Reading a nanobody interface one substitution at a time: an HSF-type DNA-binding domain as target

The target was an HSF-type DNA-binding domain-containing protein from Neognathae, and the binder was a nanobody. The structures and the binding effects described here were all computed, not measured, and any of them could be wrong. Residues are numbered sequentially along each chain.

Target sequence: MREVPALPRGPAAPAAPSPVPGFLAKLWALLEDPDSDDVICWSRNGENFCILDEQRFAKELLPKYFKHNNISSFIRQLNMYGFRKVIALENGIITAEKSSVIEFQHPFFKQGKAHLLENIKRKV

Starting nanobody sequence: QVQLVESGGGSVQAGGSLRLSCAASGTISSIKEVGWFRQAPGKEREGVAALDTGDGSTYYADSVKGRFTVSLDNAKNTVYLQMNSLKPEDTALYYCAAGLYLYGIPLKPSYYDYWGQGTQVTVSA

Predicted complex (target, then binder):
């Protein structure tokens, strides 16, 4: 049996009923699916999420969860909900060796904190 | 542009100890985590131990917890795996690996960007 250090990967505890936009619910489900972990996953501290392989994400996961294969449309939806792209810089220069990895952050989108999702509002 | 070289493997009787070394070179400032993995013949590669190079946090597979210790010597750019109370089931080819980002699951092989060639550990009954 292969053992991994204990990280809670369980779903967030069920929250009280609240209206969560379909986009956010699908994104949450995608990040909580361990079969997606090679392509999209939480950061170690659970504060951000990362797309590790943009081509696989667009070809394999977007159609399954969002019924399209257009990563630009997906990113536009992230922006509409107030997610911010995280950029690693060193002395004003991008230092990421894997430039295909993209990372997003939202104050109310955190691993293990599904109850915060209701605070995420779509921009008008 | 990270190179990793393992050493310290060998043969030992059950109950014995070995210390593996993983010497890193190249753009080592980019390394956020070093992990030890192992693969026995006919089995999948599995995670053993990991170390966050920033804050020193460590993670261990349940099968080695309490017996193995991972540590870092920054002056030598070397990560060690101290293996005590070795068992025949610890027999495997041991690899070190370096990750450039701290993804959510430590010890998941797909999260590591650079790999050494491995060093053999054989534990006889």
């Amino acid at each position: 049996m292969r053992e991994v250090p204990a990280l809670p990967r369980g779903p967030a505890a069920p929250a009280a009923p609240s209206p969560v936009p379909g986009f956010l619910a699908k994104l949450w489900a995608l990040l909580e699916d361990p079969d997606s972990d090679d392509v999209i996953c939480w950061s170690r501290n659970g504060e951000n999420f990362c797309i590790l392989d943009e081509q696989r994400f667009a070809k394999e996961l977007l159609p399954k969860y969002f019924k399209h294969n257009n990563i630009s449309s997906f990113i536009r939806q992230l922006n509409m909900y107030g997610f911010r792209k995280v950029i690693a810089l060193e002395n004003g220069i991008i230092t990421a060796e894997k430039s295909s990895v993209i990372e997003f952050q939202h104050p109310f989108f955190k691993q293990g904190k599904a109850h915060l999702l209701e605070n995420i509002k779509r921009k008008v | 542009q990270v190179q990793l070289v393992e050493s310290g493997g060998g043969s030992v009787q059950a109950g014995g100890s070995l210390r593996l070394s993983c010497a890193a070179s190249g753009t080592i400032s980019s390394i956020k985590e070093v992990g030890w993995f192992r693969q026995a013949p006919g089995k999948e590669r599995e995670g053993v131990a990991a170390l966050d190079t920033g804050d020193g946090s460590t993670y261990y597979a349940d099968s080695v917890k309490g017996r193995f210790t991972v540590s870092l010597d920054n002056a030598k750019n070397t990560v060690y795996l101290q293996m005590n109370s070795l068992k025949p089931e610890d027999t495997a080819l041991y690899y070190c690996a370096a990750g450039l980002y701290l993804y959510g699951i430590p010890l998941k092989p797909s999260y590591y960007d650079y790999w050494g060639q491995g060093t053999q550990v054989t534990v006889s009954a």

The first design carried the substitution P106I. P106 sits in CDR3 of the binder, where it lay against the target's R44. The design is expected to be a much weaker binder than the start, so the starting sequence remained the current lead. I106 could not be placed reliably in the computed structure, so its contacts are unknown. One possible reason is that isoleucine lacks the rigid ring with which proline restrains a loop.

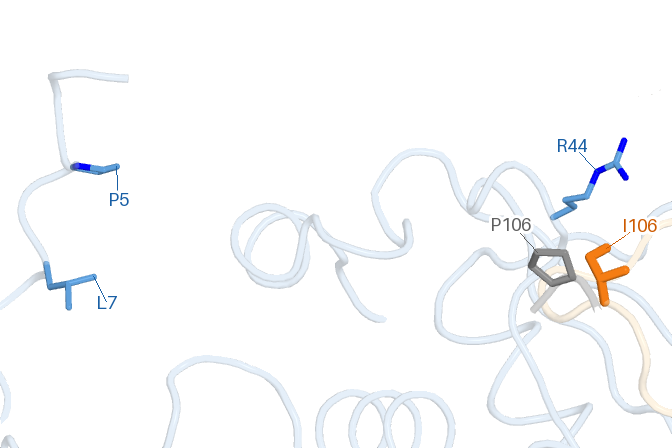
Close-up of P106I near target residues P5, L7 and R44, with the old side chain in gray, the new one in orange and the target's residues in blue. Throughout, dashed lines are the polar contacts of just the one model drawn; a bond that most other predictions lack is treated as absent in the text.

The next design carried K108R, also in CDR3. K108 lay against the target's D37 and D38 and formed a salt bridge with D38. The substitution is predicted to bind better, and it became the current lead. R108 kept the salt bridge with D38 and the contact with D37, while the binder's I105 lost its contact with D37 and D113 lost a salt bridge with the target's K98. Arginine keeps the positive charge on a larger, flatter end group, which probably suits this acidic patch.

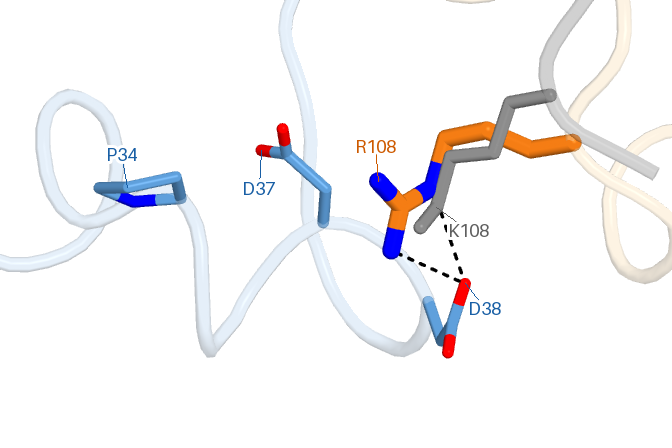
Close-up of K108R beside target residues P34, D37 and D38.

E33D came next, in CDR1, where E33 formed a salt bridge with the target's R44. This design is a poorer predicted binder than the current lead, which stayed as it was. D33 still paired with R44, as its negative charge would suggest. The visible losses were elsewhere: the binder's Y101 no longer touched S43 or C50 or hydrogen-bonded to E103. The contacts do not show why a change at position 33 would reach that far.

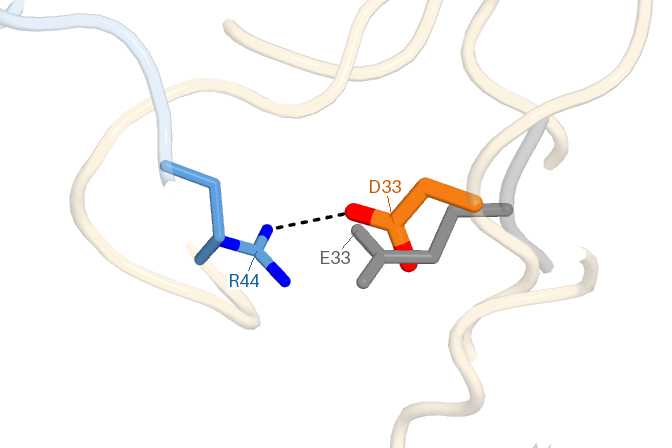
Close-up of E33D and its partner on the target, R44.

Y111H followed, again in CDR3. The side chain of Y111 hydrogen-bonded to the backbone of the target's D37 and lay against C41 and L52. The calculation strongly disfavored the change, and the current lead was kept. H111 held the hydrogen bond and the contact with L52 but lost C41, while R108 gained a hydrogen bond to the backbone of P34. Histidine's smaller ring probably covered less of this surface.

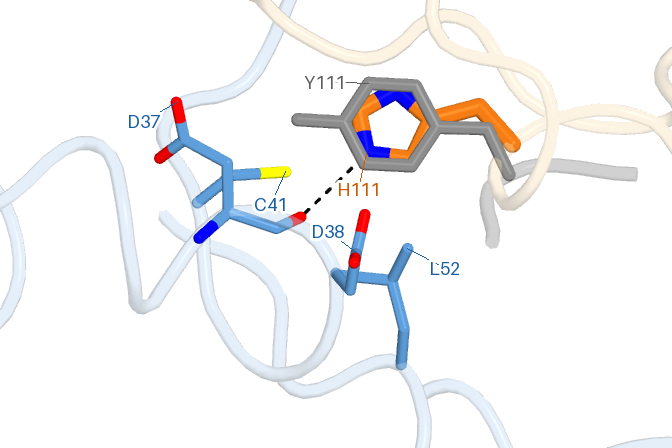
Close-up of Y111H with target residues D37, D38, C41 and L52.

The substitution in the following design was L100P, near the start of CDR3. In the current lead, L100 made only slight contact with the target's T95. The design is predicted to bind much worse, and it was not carried forward. No dependable position was found for P100. Proline restricts the backbone, and this stretch of the loop may not tolerate that.

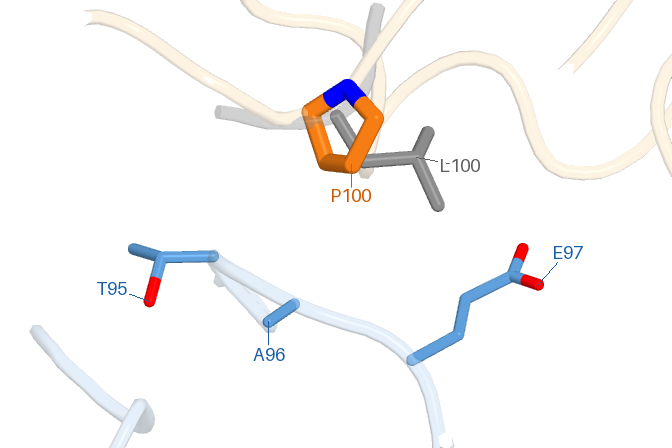
Close-up of L100P, laid onto the earlier design's pose, near target residues T95, A96 and E97.

G104S was then made in the middle of CDR3. G104 had no side chain to offer, but its backbone hydrogen-bonded to the backbone of the target's W42 and also to R44. With serine there, the design is expected to be a stronger binder, and it replaced the current lead. S104 kept the backbone pairing with W42 and lay against that residue, though the hydrogen bond to R44 was gone. The small added side chain probably gave useful contact with W42.

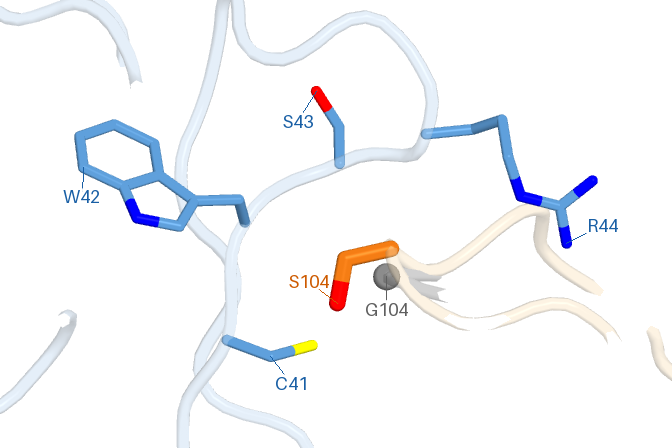
Close-up of G104S beside target residues C41, W42, S43 and R44.

Y111H was tried again, now on the lead carrying both R108 and S104. Here Y111 hydrogen-bonded to the backbone of the target's D37 and lay against D37, C41 and L52. Once more the substitution was disfavored by the calculation, though by less than before, and the current lead stood. H111 kept everything except its packing against D37, and S104 gained a side-chain hydrogen bond to the backbone of W42. The smaller ring may again have cost some contact.

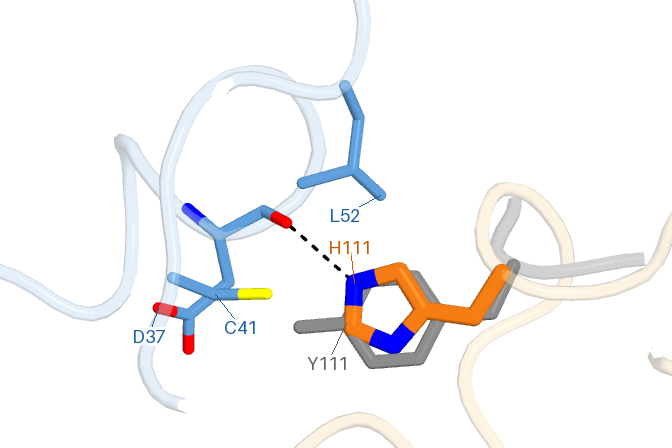
Close-up of Y111H, on the lead with R108 and S104, with target residues D37, C41 and L52.

Another design combined S30G/Y59S/P106A. S30 in CDR1 grazed the target's E97, Y59 in CDR2 grazed R44, and P106 in CDR3 lay more firmly against R44. Together the three made a far poorer predicted binder, and the lead did not change. None of the new residues had a trustworthy position. All three substitutions trimmed side chains, so lost contact around R44 is a plausible cause, but the trial cannot divide the blame.

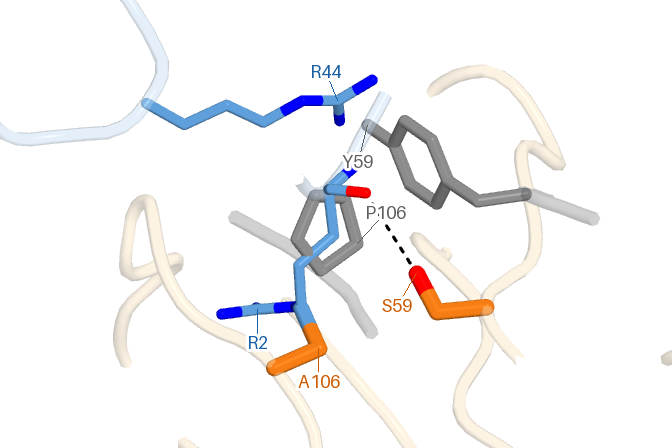
Close-up of P106A and Y59S near target residues R2 and R44.

Y103V changed a CDR3 tyrosine that lay against the target's C41, C50, L52 and V101, while its backbone hydrogen-bonded to R44. The design is expected to be a much weaker binder, so the current lead was retained. V103 could not be located with confidence. Valine is smaller and has no aromatic ring, so it probably filled this largely nonpolar site poorly.

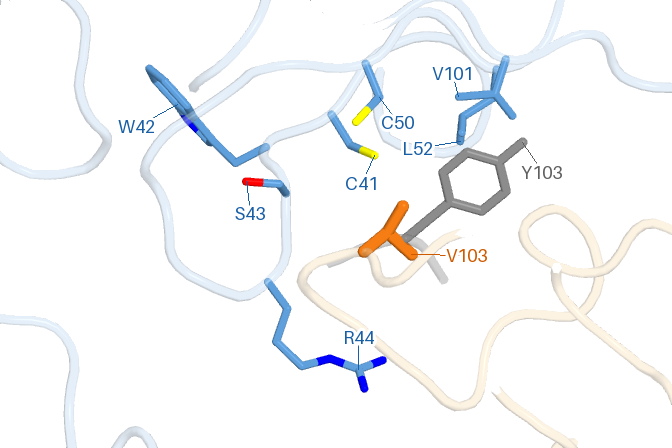
Close-up of Y103V among target residues C41, W42, S43, R44, C50, L52 and V101.

L102E altered the neighboring residue. L102 paired backbone to backbone with the target's R44 and also rested its side chain against it. The calculation disfavored this design by a wide margin, leaving the lead in place. A glutamate might have been expected to attract R44, but E102 had no reliable placement, so the contacts do not explain the result. Losing leucine's nonpolar surface may have mattered more than gaining a charge.

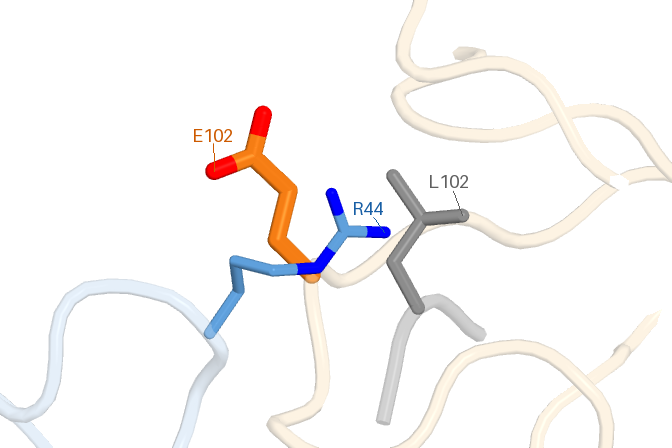
Close-up of L102E facing target residue R44.

The following design joined E33D/I105G/Y111H. E33 formed its salt bridge with the target's R44, I105 touched D37 and R44 only lightly, and Y111 hydrogen-bonded to the backbone of D37 while lying against D37, C41 and L52. The combination is predicted to bind better, and it became the current lead. D33 kept the salt bridge, and H111 kept its hydrogen bond and its contacts with C41 and L52. S104 gained a side-chain hydrogen bond to the backbone of W42, and R108 gained one to the backbone of P34. E33D and Y111H had each scored poorly alone on earlier leads, and I105G was never tested alone, so no single change can take the credit. Flexible glycine may have helped the loop accommodate the other two.

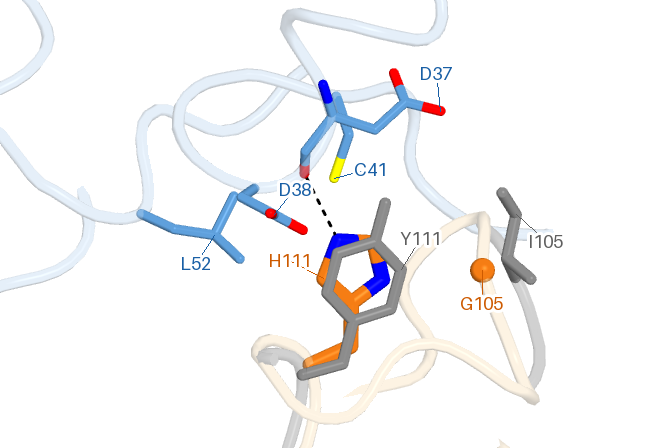
Close-up of Y111H and I105G with target residues D37, D38, C41 and L52.

S104D/S110E/D113P came next, all in CDR3. S104 hydrogen-bonded to the target's W42 through both backbone and side chain and lay against it, S110 hydrogen-bonded to D38 and lay against it, and D113 had no steady contact with the target. The design is a much poorer predicted binder, and the lead was unchanged. None of the three new residues could be positioned dependably. A glutamate close to D38 would place like charges together, which may have contributed, but the effects cannot be separated.

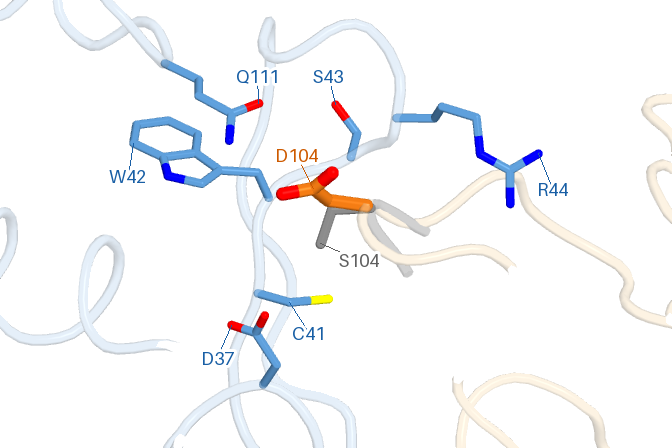
Close-up of S104D, laid onto the earlier design's pose, near target residues D37, C41, W42, S43, R44 and Q111.

D33P returned to CDR1, where D33 held its salt bridge with the target's R44. This design is predicted to bind much worse, and the current lead remained. P33 made no steady contact with the target. In its place, the binder's D52 and D55 formed salt bridges with R44 and Y59 hydrogen-bonded to it, but Y103 lost its backbone hydrogen bond to R44, S104 its side-chain bond to W42, and P106 its contact with R44. Proline has no charge to offer R44, and the new partners apparently did not make up for that.

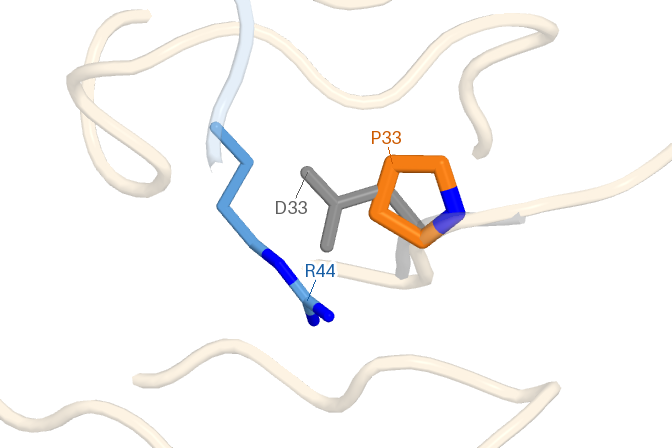
Close-up of D33P and target residue R44.

The next design brought together S104I/G105Q/S110N. As before, S104 was bonded to the target's W42 and lay against it, G105 brushed R44, and S110 hydrogen-bonded to D38. The calculation strongly disfavored the combination, and it was set aside. None of the new side chains had a reliable position. All three are larger than those they replaced, so crowding is a reasonable guess, though no one substitution can be singled out.

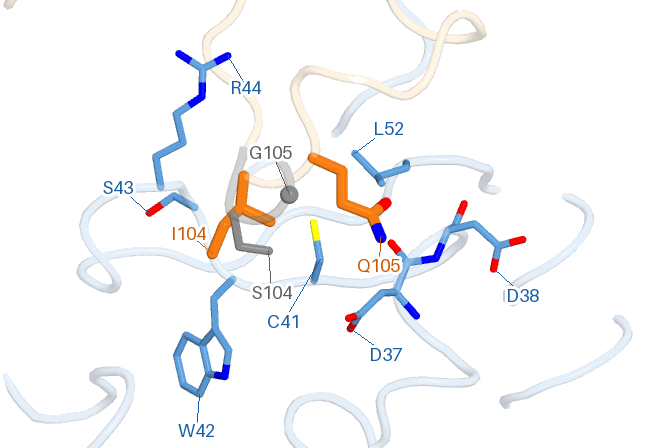
Close-up of S104I and G105Q near target residues D37, D38, C41, W42, S43, R44 and L52.

R108Y replaced the arginine that formed salt bridges with the target's D37 and D38, lay against D37 and hydrogen-bonded to the backbone of P34. It is expected to be a far weaker binder, so the lead was kept. Y108 still touched D37 and hydrogen-bonded to it, but both salt bridges and the bond to P34 were gone, and S104 lost its side-chain bond to W42. Tyrosine carries no positive charge to balance the two aspartates.

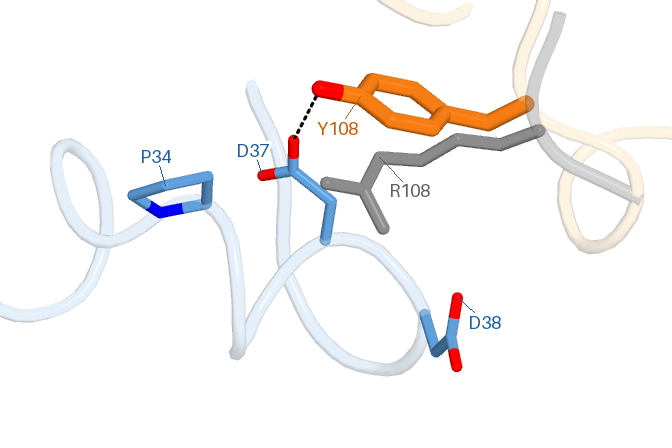
Close-up of R108Y with target residues P34, D37 and D38.

S104G took away the serine side chain that hydrogen-bonded to the backbone of the target's W42 and lay against that residue. The design is predicted to bind much worse, and the current lead stayed. G104 kept only the backbone pairing with W42, and H111 lost its contact with L52. With no side chain, glycine could not supply what serine had, which fits the gain seen when serine first replaced it.

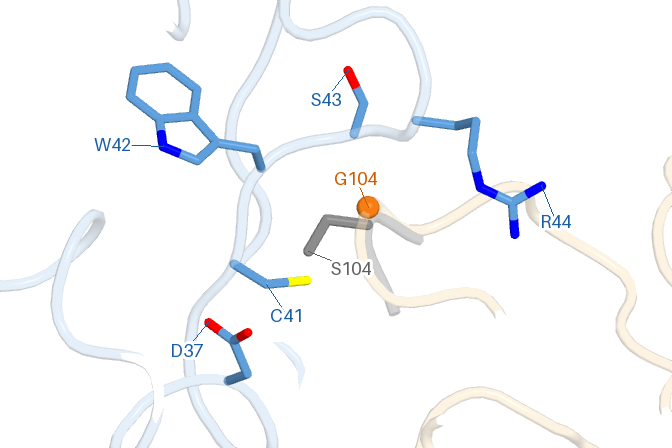
Close-up of S104G beside target residues D37, C41, W42, S43 and R44.

The best design overall was therefore the one that joined D33, G105 and H111 to the earlier S104 and R108. It is predicted to bind much better than the starting nanobody.

Final nanobody sequence: QVQLVESGGGSVQAGGSLRLSCAASGTISSIKDVGWFRQAPGKEREGVAALDTGDGSTYYADSVKGRFTVSLDNAKNTVYLQMNSLKPEDTALYYCAAGLYLYSGPLRPSHYDYWGQGTQVTVSA

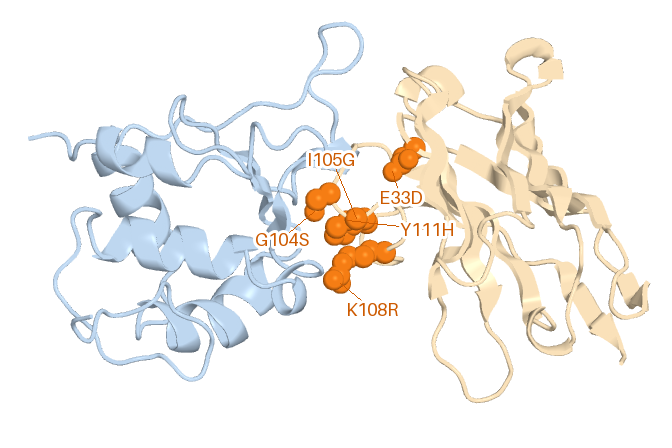
The whole final complex, with the target in pale blue, the binder in pale orange and the side chains that differ from the start as orange spheres.

In these predictions, CDR3 carries most of the interface, with support from D33 in CDR1. The target's acidic patch at D37 and D38 favors a positive charge at binder position 108, with arginine ahead of lysine and tyrosine far behind. R44 favors an acid at position 33; aspartate and glutamate both pair with it, while proline does not. The site lined by C41, C50, L52 and V101 favors the aromatic Y103 over a small aliphatic residue. Beside W42, position 104 favors serine over glycine; aspartate and isoleucine appeared there only in poor combinations, so their own effects are unknown.

Leucine is the safer choice at positions 100 and 102, since proline at the first and glutamate at the second were strongly disfavored. Proline is favored at 106 over isoleucine, and probably over alanine, which was tested only alongside other changes. S110 is worth keeping for its hydrogen bond to D38, though its replacements were never tested alone. Position 111 depends on its surroundings: histidine was disfavored twice by itself, yet belongs to the best design alongside D33 and G105. That is a reason to retest a rejected substitution when its neighbors change, and to avoid crediting any one member of a successful group.